The target is the molybdopterin synthase sulfur carrier subunit from an unclassified alphaproteobacterium, a small protein whose family carries sulfur on a Gly-Gly tail for building the molybdenum cofactor. The sequence used may be one domain of it.

Target sequence: MNITIQFYGAFRKLGSSQRITCESPSSIAQIKSVLSSILGEGHKALIKDSVMANDTDILPNDYILMKDCTLSILPPVCGG

The site combines a greasy patch (Val51, Leu74, Pro75, Pro76, Val77) with a polar, acidic loop running from Asn54 to Asp57 and ending at Ile58. Tyr8 lies at one edge, Lys48 and Asp49 at another, and Cys78 and Gly79 lead into the tail. The binder is an 86-residue miniprotein that meets this surface mostly with its strands.

Starting binder sequence: GTVTIEQQLEIPDSLSPEEQLEKVEEAAERVLRNRGVSFRLGERIITNKFLVGQYAGVKEGRRYNVTAFWSIKTKKLQVVRPPVSQ

The two are predicted to dock like this:
């Protein structure tokens, strides 16, 4: 399945969005793992601490996706 | 730990997106105060699908992030505290 992840906050330095291809079904946790592989190890902690949402709901890490959709990744507000 | 609060929040369509986000923030901050969380608003996100306020919070000496998410379609406010890794 194809998942489009819209970027916000700290992720905007990396582009506006990222498309990923993954197995159906996949959890939000698995989507985060795939995204970490694409963006690189330096972003792993940022992705782990981020909230995933669709148009209507925040989705917990164990939420299961079964078909193509668009998600938004909402990073934490932690500063250095 | 993760905490999820859900409630319906009606916001007039006549308000600007920024004014609508202020209403989301008022409701979310009331939830945080009622839970004893000290907080600071950090990131604000306005889209045509949802409005978001993100907060740095402290409770009982622990830091965490809080996300207030309001769906324009469903009028549902979610205030969540995702797991903090550090």
């Amino acid at each position: 399945m194809n998942i489009t992840i819209q970027f916000y906050g700290a992720f905007r330095k990396l582009g506006s969005s990222q498309r990923i291809t993954c197995e159906s079904p996949s959890s939000i946790a698995q989507i985060k793992s795939v995204l970490s592989s694409i963006l690189g190890e330096g972003h792993k902690a940022l992705i782990k601490d981020s909230v995933m949402a669709n148009d209507t709901d925040i989705l917990p890490n164990d939420y299961i996706l079964m078909k193509d959709c668009t998600l938004s990744i909402l990073p934490p507000v932690c500063g250095g | 730990g993760t905490v999820t609060i859900e409630q319906q929040l009606e916001i007039p369509d006549s308000l600007s997106p920024e004014e609508q986000l202020e209403k989301v923030e008022e409701a979310a901050e009331r939830v945080l105060r009622n839970r004893g969380v000290s907080f600071r608003l950090g990131e604000r996100i306005i889209t045509n699908k949802f409005l978001v306020g993100q907060y740095a919070g402290v409770k009982e000496g622990r830091r965490y992030n809080v996300t207030a998410f309001w769906s324009i379609k469903t009028k549902k406010l979610q205030v969540v505290r995702p797991p903090v890794s550090q």

Every structure and binding effect described here was computed, not measured. Each step tried two changes together on the template, the best design so far.

The first step paired p.Phe50His, on strand 3, with p.Val84Asn, in the loop near the end of the chain. In terms of binding, the pair was predicted to be a large step backward from the template, which stayed as it was. Phe50 had packed on the target's Tyr8, Asp55 and Ser72; His50 kept only Asp55. Residue 84 had no steady contact either way. A smaller, more polar ring probably filled this spot less well.

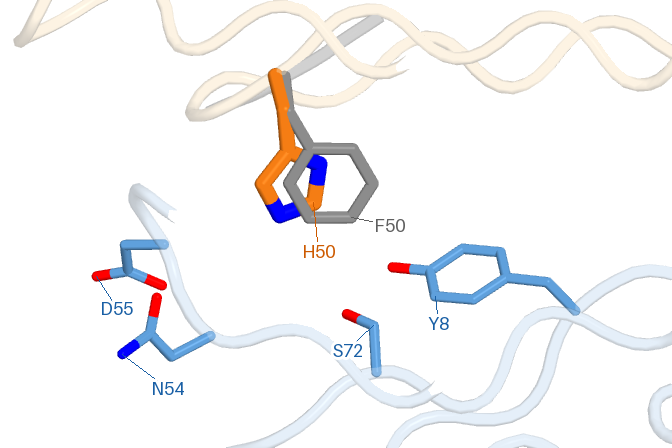
p.Phe50His, with the old side chain in gray, the new one in orange and target residues Tyr8, Asn54, Asp55 and Ser72 in blue. The close-ups each come from a single predicted structure, whose polar contacts are dashed; the text follows the consensus of the predictions, so the two can differ.

The next step joined p.Ser71Leu, on strand 4, to p.Pro83Leu, on strand 5. Predicted affinity for the target after the two changes was greatly reduced, so the template was kept. Ser71 had packed on the target's Thr56, while Pro83 only grazed Asp49. The variant could not be placed with confidence, so its new contacts can't be read. One plausible problem is a bulky, greasy leucine facing a polar loop.

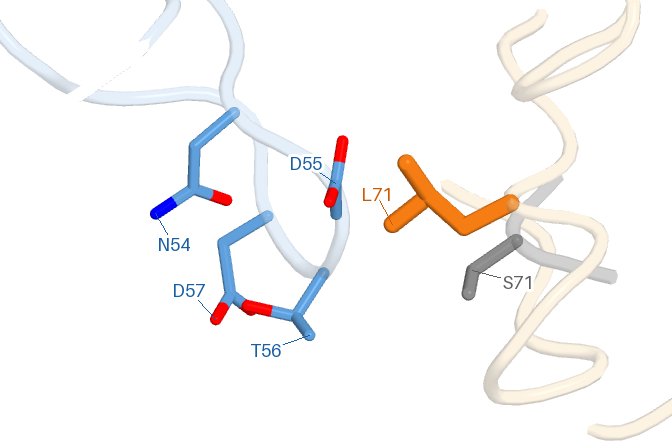
p.Ser71Leu beside target residues Asn54, Asp55, Thr56 and Asp57.

Position 50 came up again in p.Phe50Leu, tried with p.Pro82Ala on strand 5. Predicted binding call for p.Phe50Leu plus p.Pro82Ala: weakened relative to the template, which did not change. Leu50 held Asp55 but lost Tyr8 and Ser72, and Ala82 lost the packing Pro82 had made on Val51. New contacts from the binder's Ser71 and Lys73 to the Asp55-Thr56 stretch did not make up for it. Both replacements were smaller, which likely left the surface less well covered.

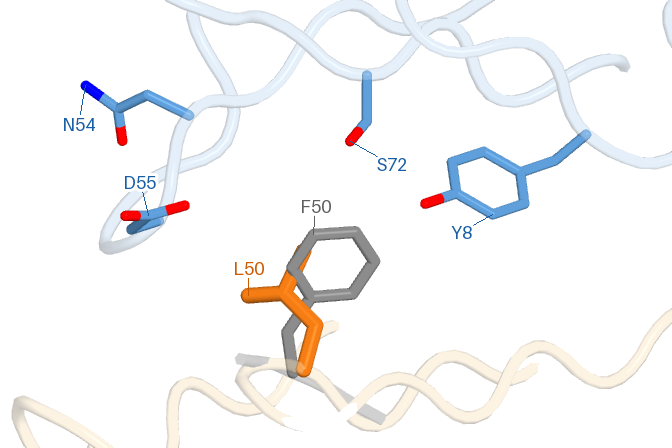
p.Phe50Leu, with target residues Tyr8, Asn54, Asp55 and Ser72.

Then came p.Glu43Leu, on strand 2, with p.Gln54Leu, on strand 3. The model said the pair left the interface with the target about as strong as before, so the template stood. Residue 43 brushed Gly9 and Val77 before and after. Gln54 had packed on Leu74 and hydrogen-bonded to the backbone of Pro75; Leu54 packed on Pro75 instead. Greasy contact may simply have paid for the lost hydrogen bond.

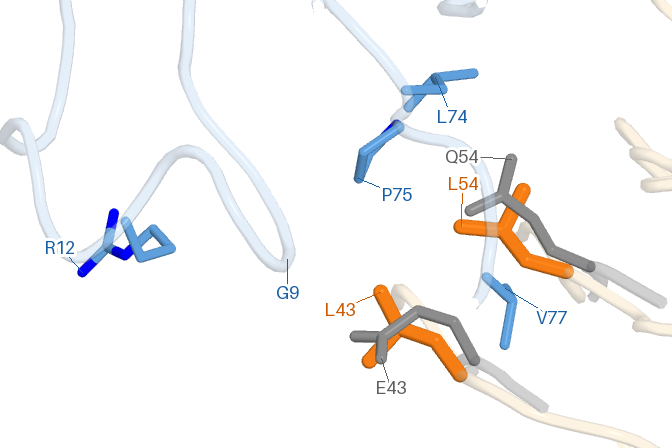
p.Gln54Leu and p.Glu43Leu, with target residues Gly9, Arg12, Leu74, Pro75 and Val77.

Another step put p.Phe50His together with p.Lys76His, on strand 5. In terms of binding, this pair was predicted to be far behind the template, which was retained. In the template, Phe50 packed on Tyr8, Asp55 and Ser72, and Lys76 formed a salt bridge with the target's Asp57. No reliable placement emerged for the variant. Histidine is usually uncharged at neutral pH, so it is a weaker partner for an aspartate than lysine is.

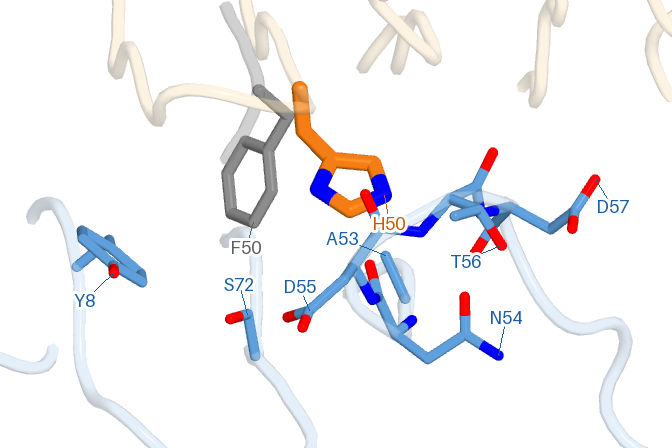
p.Phe50His, the variant laid onto the earlier design's pose, near target residues Tyr8, Ala53, Asn54, Asp55, Thr56, Asp57 and Ser72.

p.Glu43Leu returned alongside p.Phe69Tyr, on strand 4. Predicted affinity for the target after these changes was essentially unchanged, and the template carried on. Tyr69 kept Phe69's packing on Ala53, Thr56, Asp57 and Ile58 and added hydrogen bonds to the loop backbone from Asn54 to Asp57. Leu43 now packed on Gly9 and Pro75. Against that, Phe50 lost Asp55, and the binder's Glu6 sat close to Asp57, where like charges repel; such costs may have cancelled the gains.

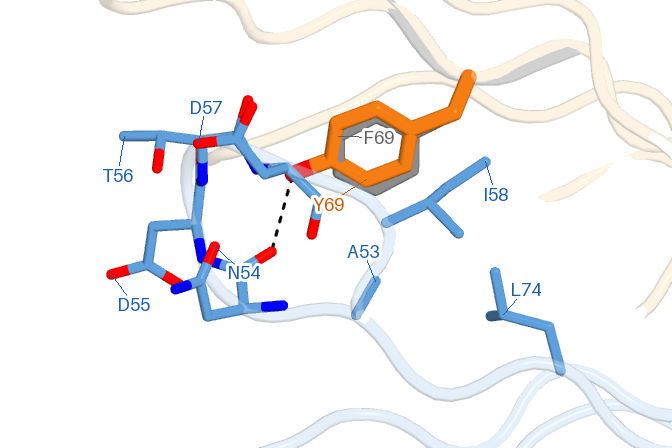
p.Phe69Tyr, with target residues Ala53, Asn54, Asp55, Thr56, Asp57, Ile58 and Leu74.

The same strand 4 position was then changed by p.Phe69Arg, together with p.Ile45Phe on strand 2. Predicted binding call for p.Ile45Phe plus p.Phe69Arg: greatly weakened relative to the template, which remained in place. Ile45 had packed on Tyr8, and Phe69 on Ala53, Thr56, Asp57 and Ile58. The variant's pose was too uncertain to interpret. Arginine probably could not replace the greasy, aromatic contact that phenylalanine gave and tyrosine had preserved.

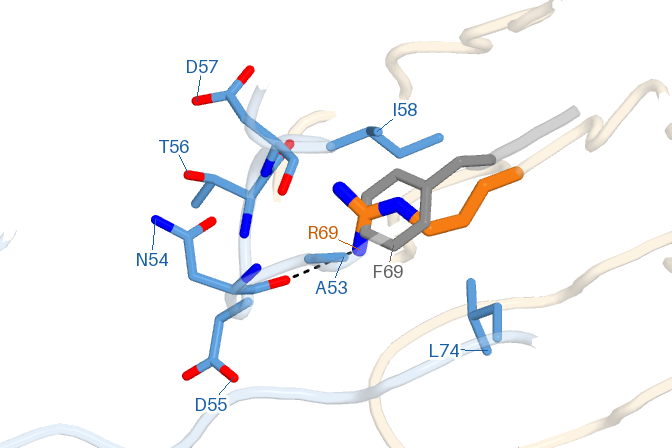
p.Phe69Arg, with target residues Ala53, Asn54, Asp55, Thr56, Asp57, Ile58 and Leu74.

Next were p.Ser71Thr and p.Pro82Lys. The model said the two together badly weakened the interface with the target, and the template was left alone. Thr71 still packed on Thr56. Lys82 gave up Pro82's contact with Val51, packed on Asp49 and hydrogen-bonded to the backbone of Lys48, but it also came near the target's Lys32. Repulsion between those two lysines may have contributed, though it hardly seems enough to explain so large a drop.

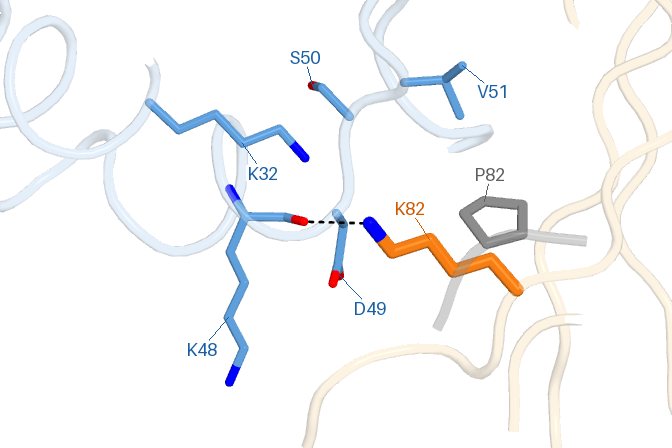
p.Pro82Lys, with target residues Lys32, Lys48, Asp49, Ser50 and Val51.

The following step combined p.Thr74Lys, in the loop before strand 5, with p.Gln78Tyr, on that strand. In terms of binding, the pair was predicted to be a step backward from the template, which was not replaced. Lys74 formed a salt bridge with Asp57, but Lys76 lost its own. Tyr78 bonded to Asp57 and gave up Gln78's hydrogen bond to the backbone of Ile58. The new lysine seems to have taken over an existing charge pairing instead of adding one.

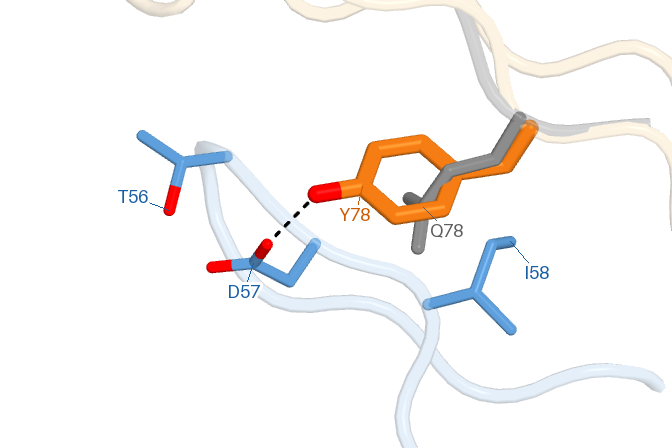
p.Gln78Tyr, with target residues Thr56, Asp57 and Ile58.

p.Lys49Tyr, in the loop before strand 3, was tried with p.Thr67Trp, on strand 4. Predicted affinity for the target after both changes was improved, and this design became the new template. Tyr49 packed on Asp55, just as Lys49 had. Thr67 had touched only Ile58; Trp67 packed on Val51, Leu74, Pro75 and Pro76 and hydrogen-bonded to the backbone of Leu74 and Pro75. A large aromatic side chain suits a patch of greasy residues and prolines, although the pair was never split.

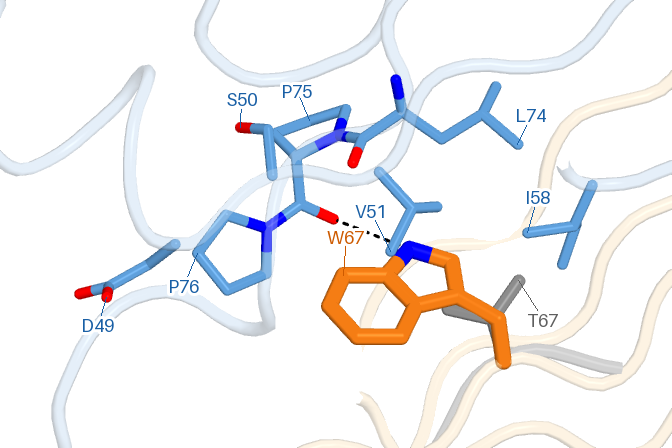
p.Thr67Trp, with target residues Asp49, Ser50, Val51, Ile58, Leu74, Pro75 and Pro76.

On that template, p.Arg40Lys, on strand 2, was paired with p.Ser85Ala, near the chain's end. Predicted binding call for p.Arg40Lys plus p.Ser85Ala: about the same as the template, which was kept. Arg40 had only skimmed the tail from Val77 to Gly80, and Ser85 had skimmed Lys48; neither replacement made a steady contact. Side chains that do so little at the interface probably have little to lose.

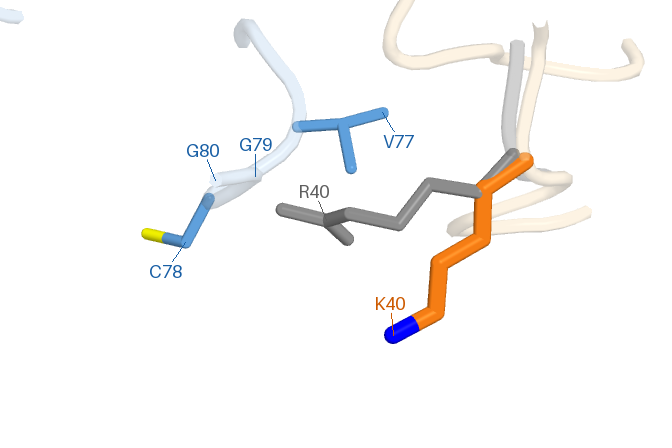
p.Arg40Lys, with target residues Val77, Cys78, Gly79 and Gly80.

Two neighboring strands changed in p.Gly42Ala and p.Gln54Ile. The model said this pair strengthened the interface with the target, and it was carried forward as the template. Ala42 packed on Val77, which Gly42 had only grazed. Ile54 traded Gln54's hydrogen bond to the Pro75 backbone for packing on Pro75 and Val77, and the binder's Asn65 picked up Cys78. Extra greasy contact around Val77 is the likeliest reason, with the credit shared.

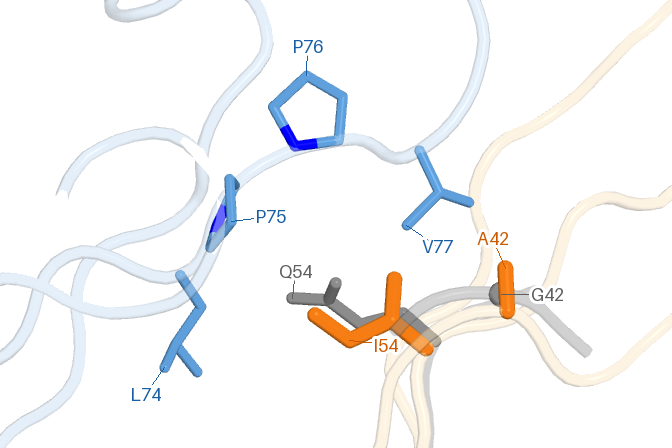
p.Gln54Ile and p.Gly42Ala, with target residues Leu74, Pro75, Pro76 and Val77.

p.Ser71Gln and p.Lys76Ala followed. In terms of binding, they were predicted to fall far short of the template, which stayed. Ser71 had packed on Thr56, and Lys76 had held its salt bridge with Asp57. The model gave no trustworthy position for the variant. Alanine carries no charge to pair with Asp57, which may be part of the loss.

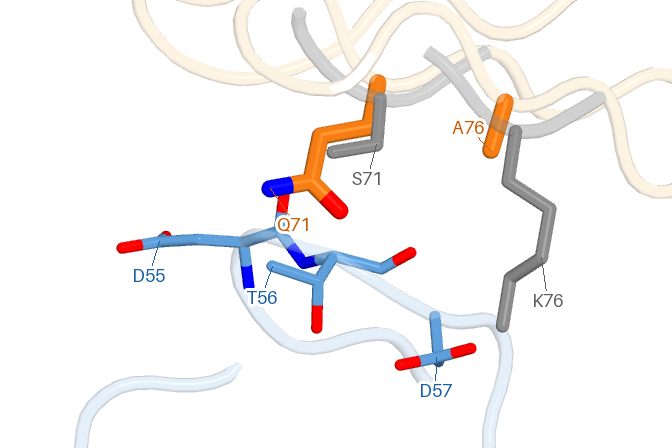
p.Ser71Gln and p.Lys76Ala, the variant laid onto the earlier design's pose, near target residues Asp55, Thr56 and Asp57.

Another pair was p.Asn65Ile, on strand 4, and p.Gln78Arg. Predicted affinity for the target after the changes was greatly reduced, leaving the template in force. Asn65 had packed on Pro76 and Cys78 and hydrogen-bonded to the backbone of Val77 and Cys78; Gln78 had packed on Asp57 and bonded to the backbone of Ile58. The variant's own contacts were unclear. Isoleucine's side chain cannot form hydrogen bonds, so Asn65's were probably missed.

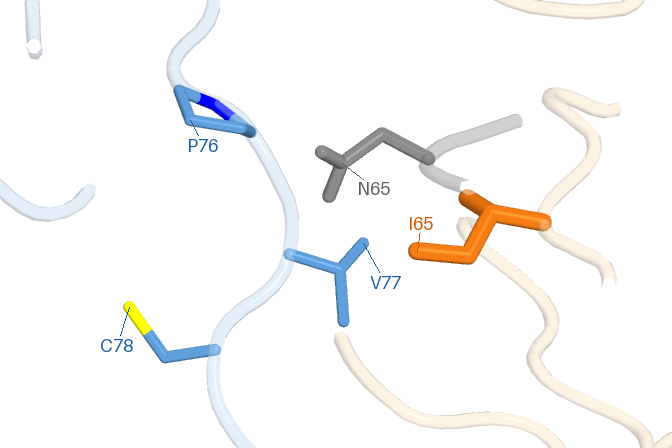
p.Asn65Ile, with target residues Pro76, Val77 and Cys78.

Strand 3 was revisited with p.Phe50Lys, alongside p.Arg63Gln on strand 4. Predicted binding call for p.Phe50Lys plus p.Arg63Gln: far weaker than the template, which was held. Lys50 hydrogen-bonded to the backbone of Asn54 but lost Phe50's packing on Asp55 and Ser72. Gln63 packed on Gly79, yet Ile54 lost Pro75 and Asn65 lost Cys78. As with histidine and leucine, the replacement lacked phenylalanine's large, greasy ring.

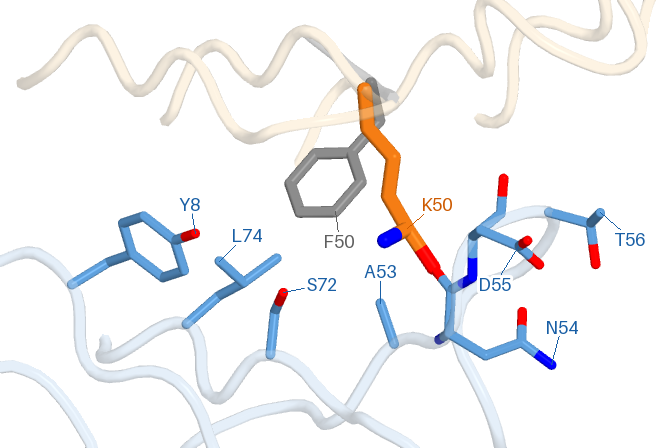
p.Phe50Lys, with target residues Tyr8, Ala53, Asn54, Asp55, Thr56, Ser72 and Leu74.

p.Pro82Lys was tried again, now with p.Glu60Arg, in a loop. The model said the pair strengthened the interface with the target, and it became the template. Residue 60 made no steady contact before or after. Pro82 had none in this template, whereas Lys82 hydrogen-bonded to the backbone of Lys48, this time without crowding Lys32. Trp67 also reached Ser50. The new polar contact may have helped, but the share owed to p.Glu60Arg is unknown.

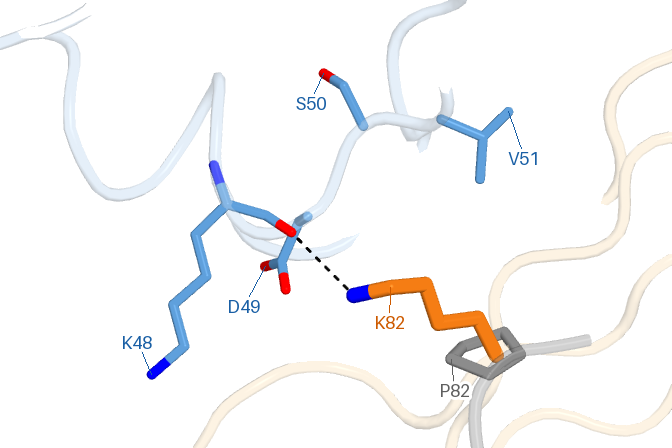
p.Pro82Lys, with target residues Lys48, Asp49, Ser50 and Val51.

That last template was the best design of the run, predicted to be far better than the start. It carries p.Gly42Ala, p.Lys49Tyr, p.Gln54Ile, p.Glu60Arg, p.Thr67Trp and p.Pro82Lys.

Final binder sequence: GTVTIEQQLEIPDSLSPEEQLEKVEEAAERVLRNRGVSFRLAERIITNYFLVGIYAGVKRGRRYNVWAFWSIKTKKLQVVRKPVSQ

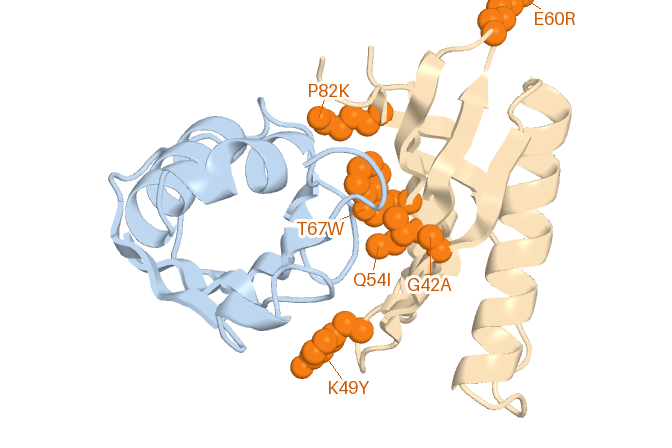
The whole final complex, with the target in pale blue, the binder in pale orange and the side chains that differ from the start as orange spheres.

What does this target want from a binder? The predictions favor a broad greasy surface over Val51, Leu74, the prolines and Val77. Tryptophan at 67 covers most of it, with isoleucine at 54 and alanine at 42 beside Val77. Leucine at 54 was no better than glutamine in the original template. Position 50 favors phenylalanine: histidine, leucine and lysine all came with losses. Position 69 wants an aromatic; tyrosine was tolerated, while arginine came with a large loss.

Around the acidic loop, the predictions favor lysine at 76 to pair with Asp57, a small serine at 71 near Thr56, and glutamine at 78 bonding to the Ile58 backbone. Asparagine at 65 does similar work at Val77 and Cys78. Replacements at these four positions always lost, but always alongside another change, so the evidence for each is suggestive. Lysine at 82 depends on context, since it appeared in both a poor pair and a good one. The things to avoid are shrinking or charging the aromatic anchors, giving up the Asp57 salt bridge, and placing a lysine close to Lys32.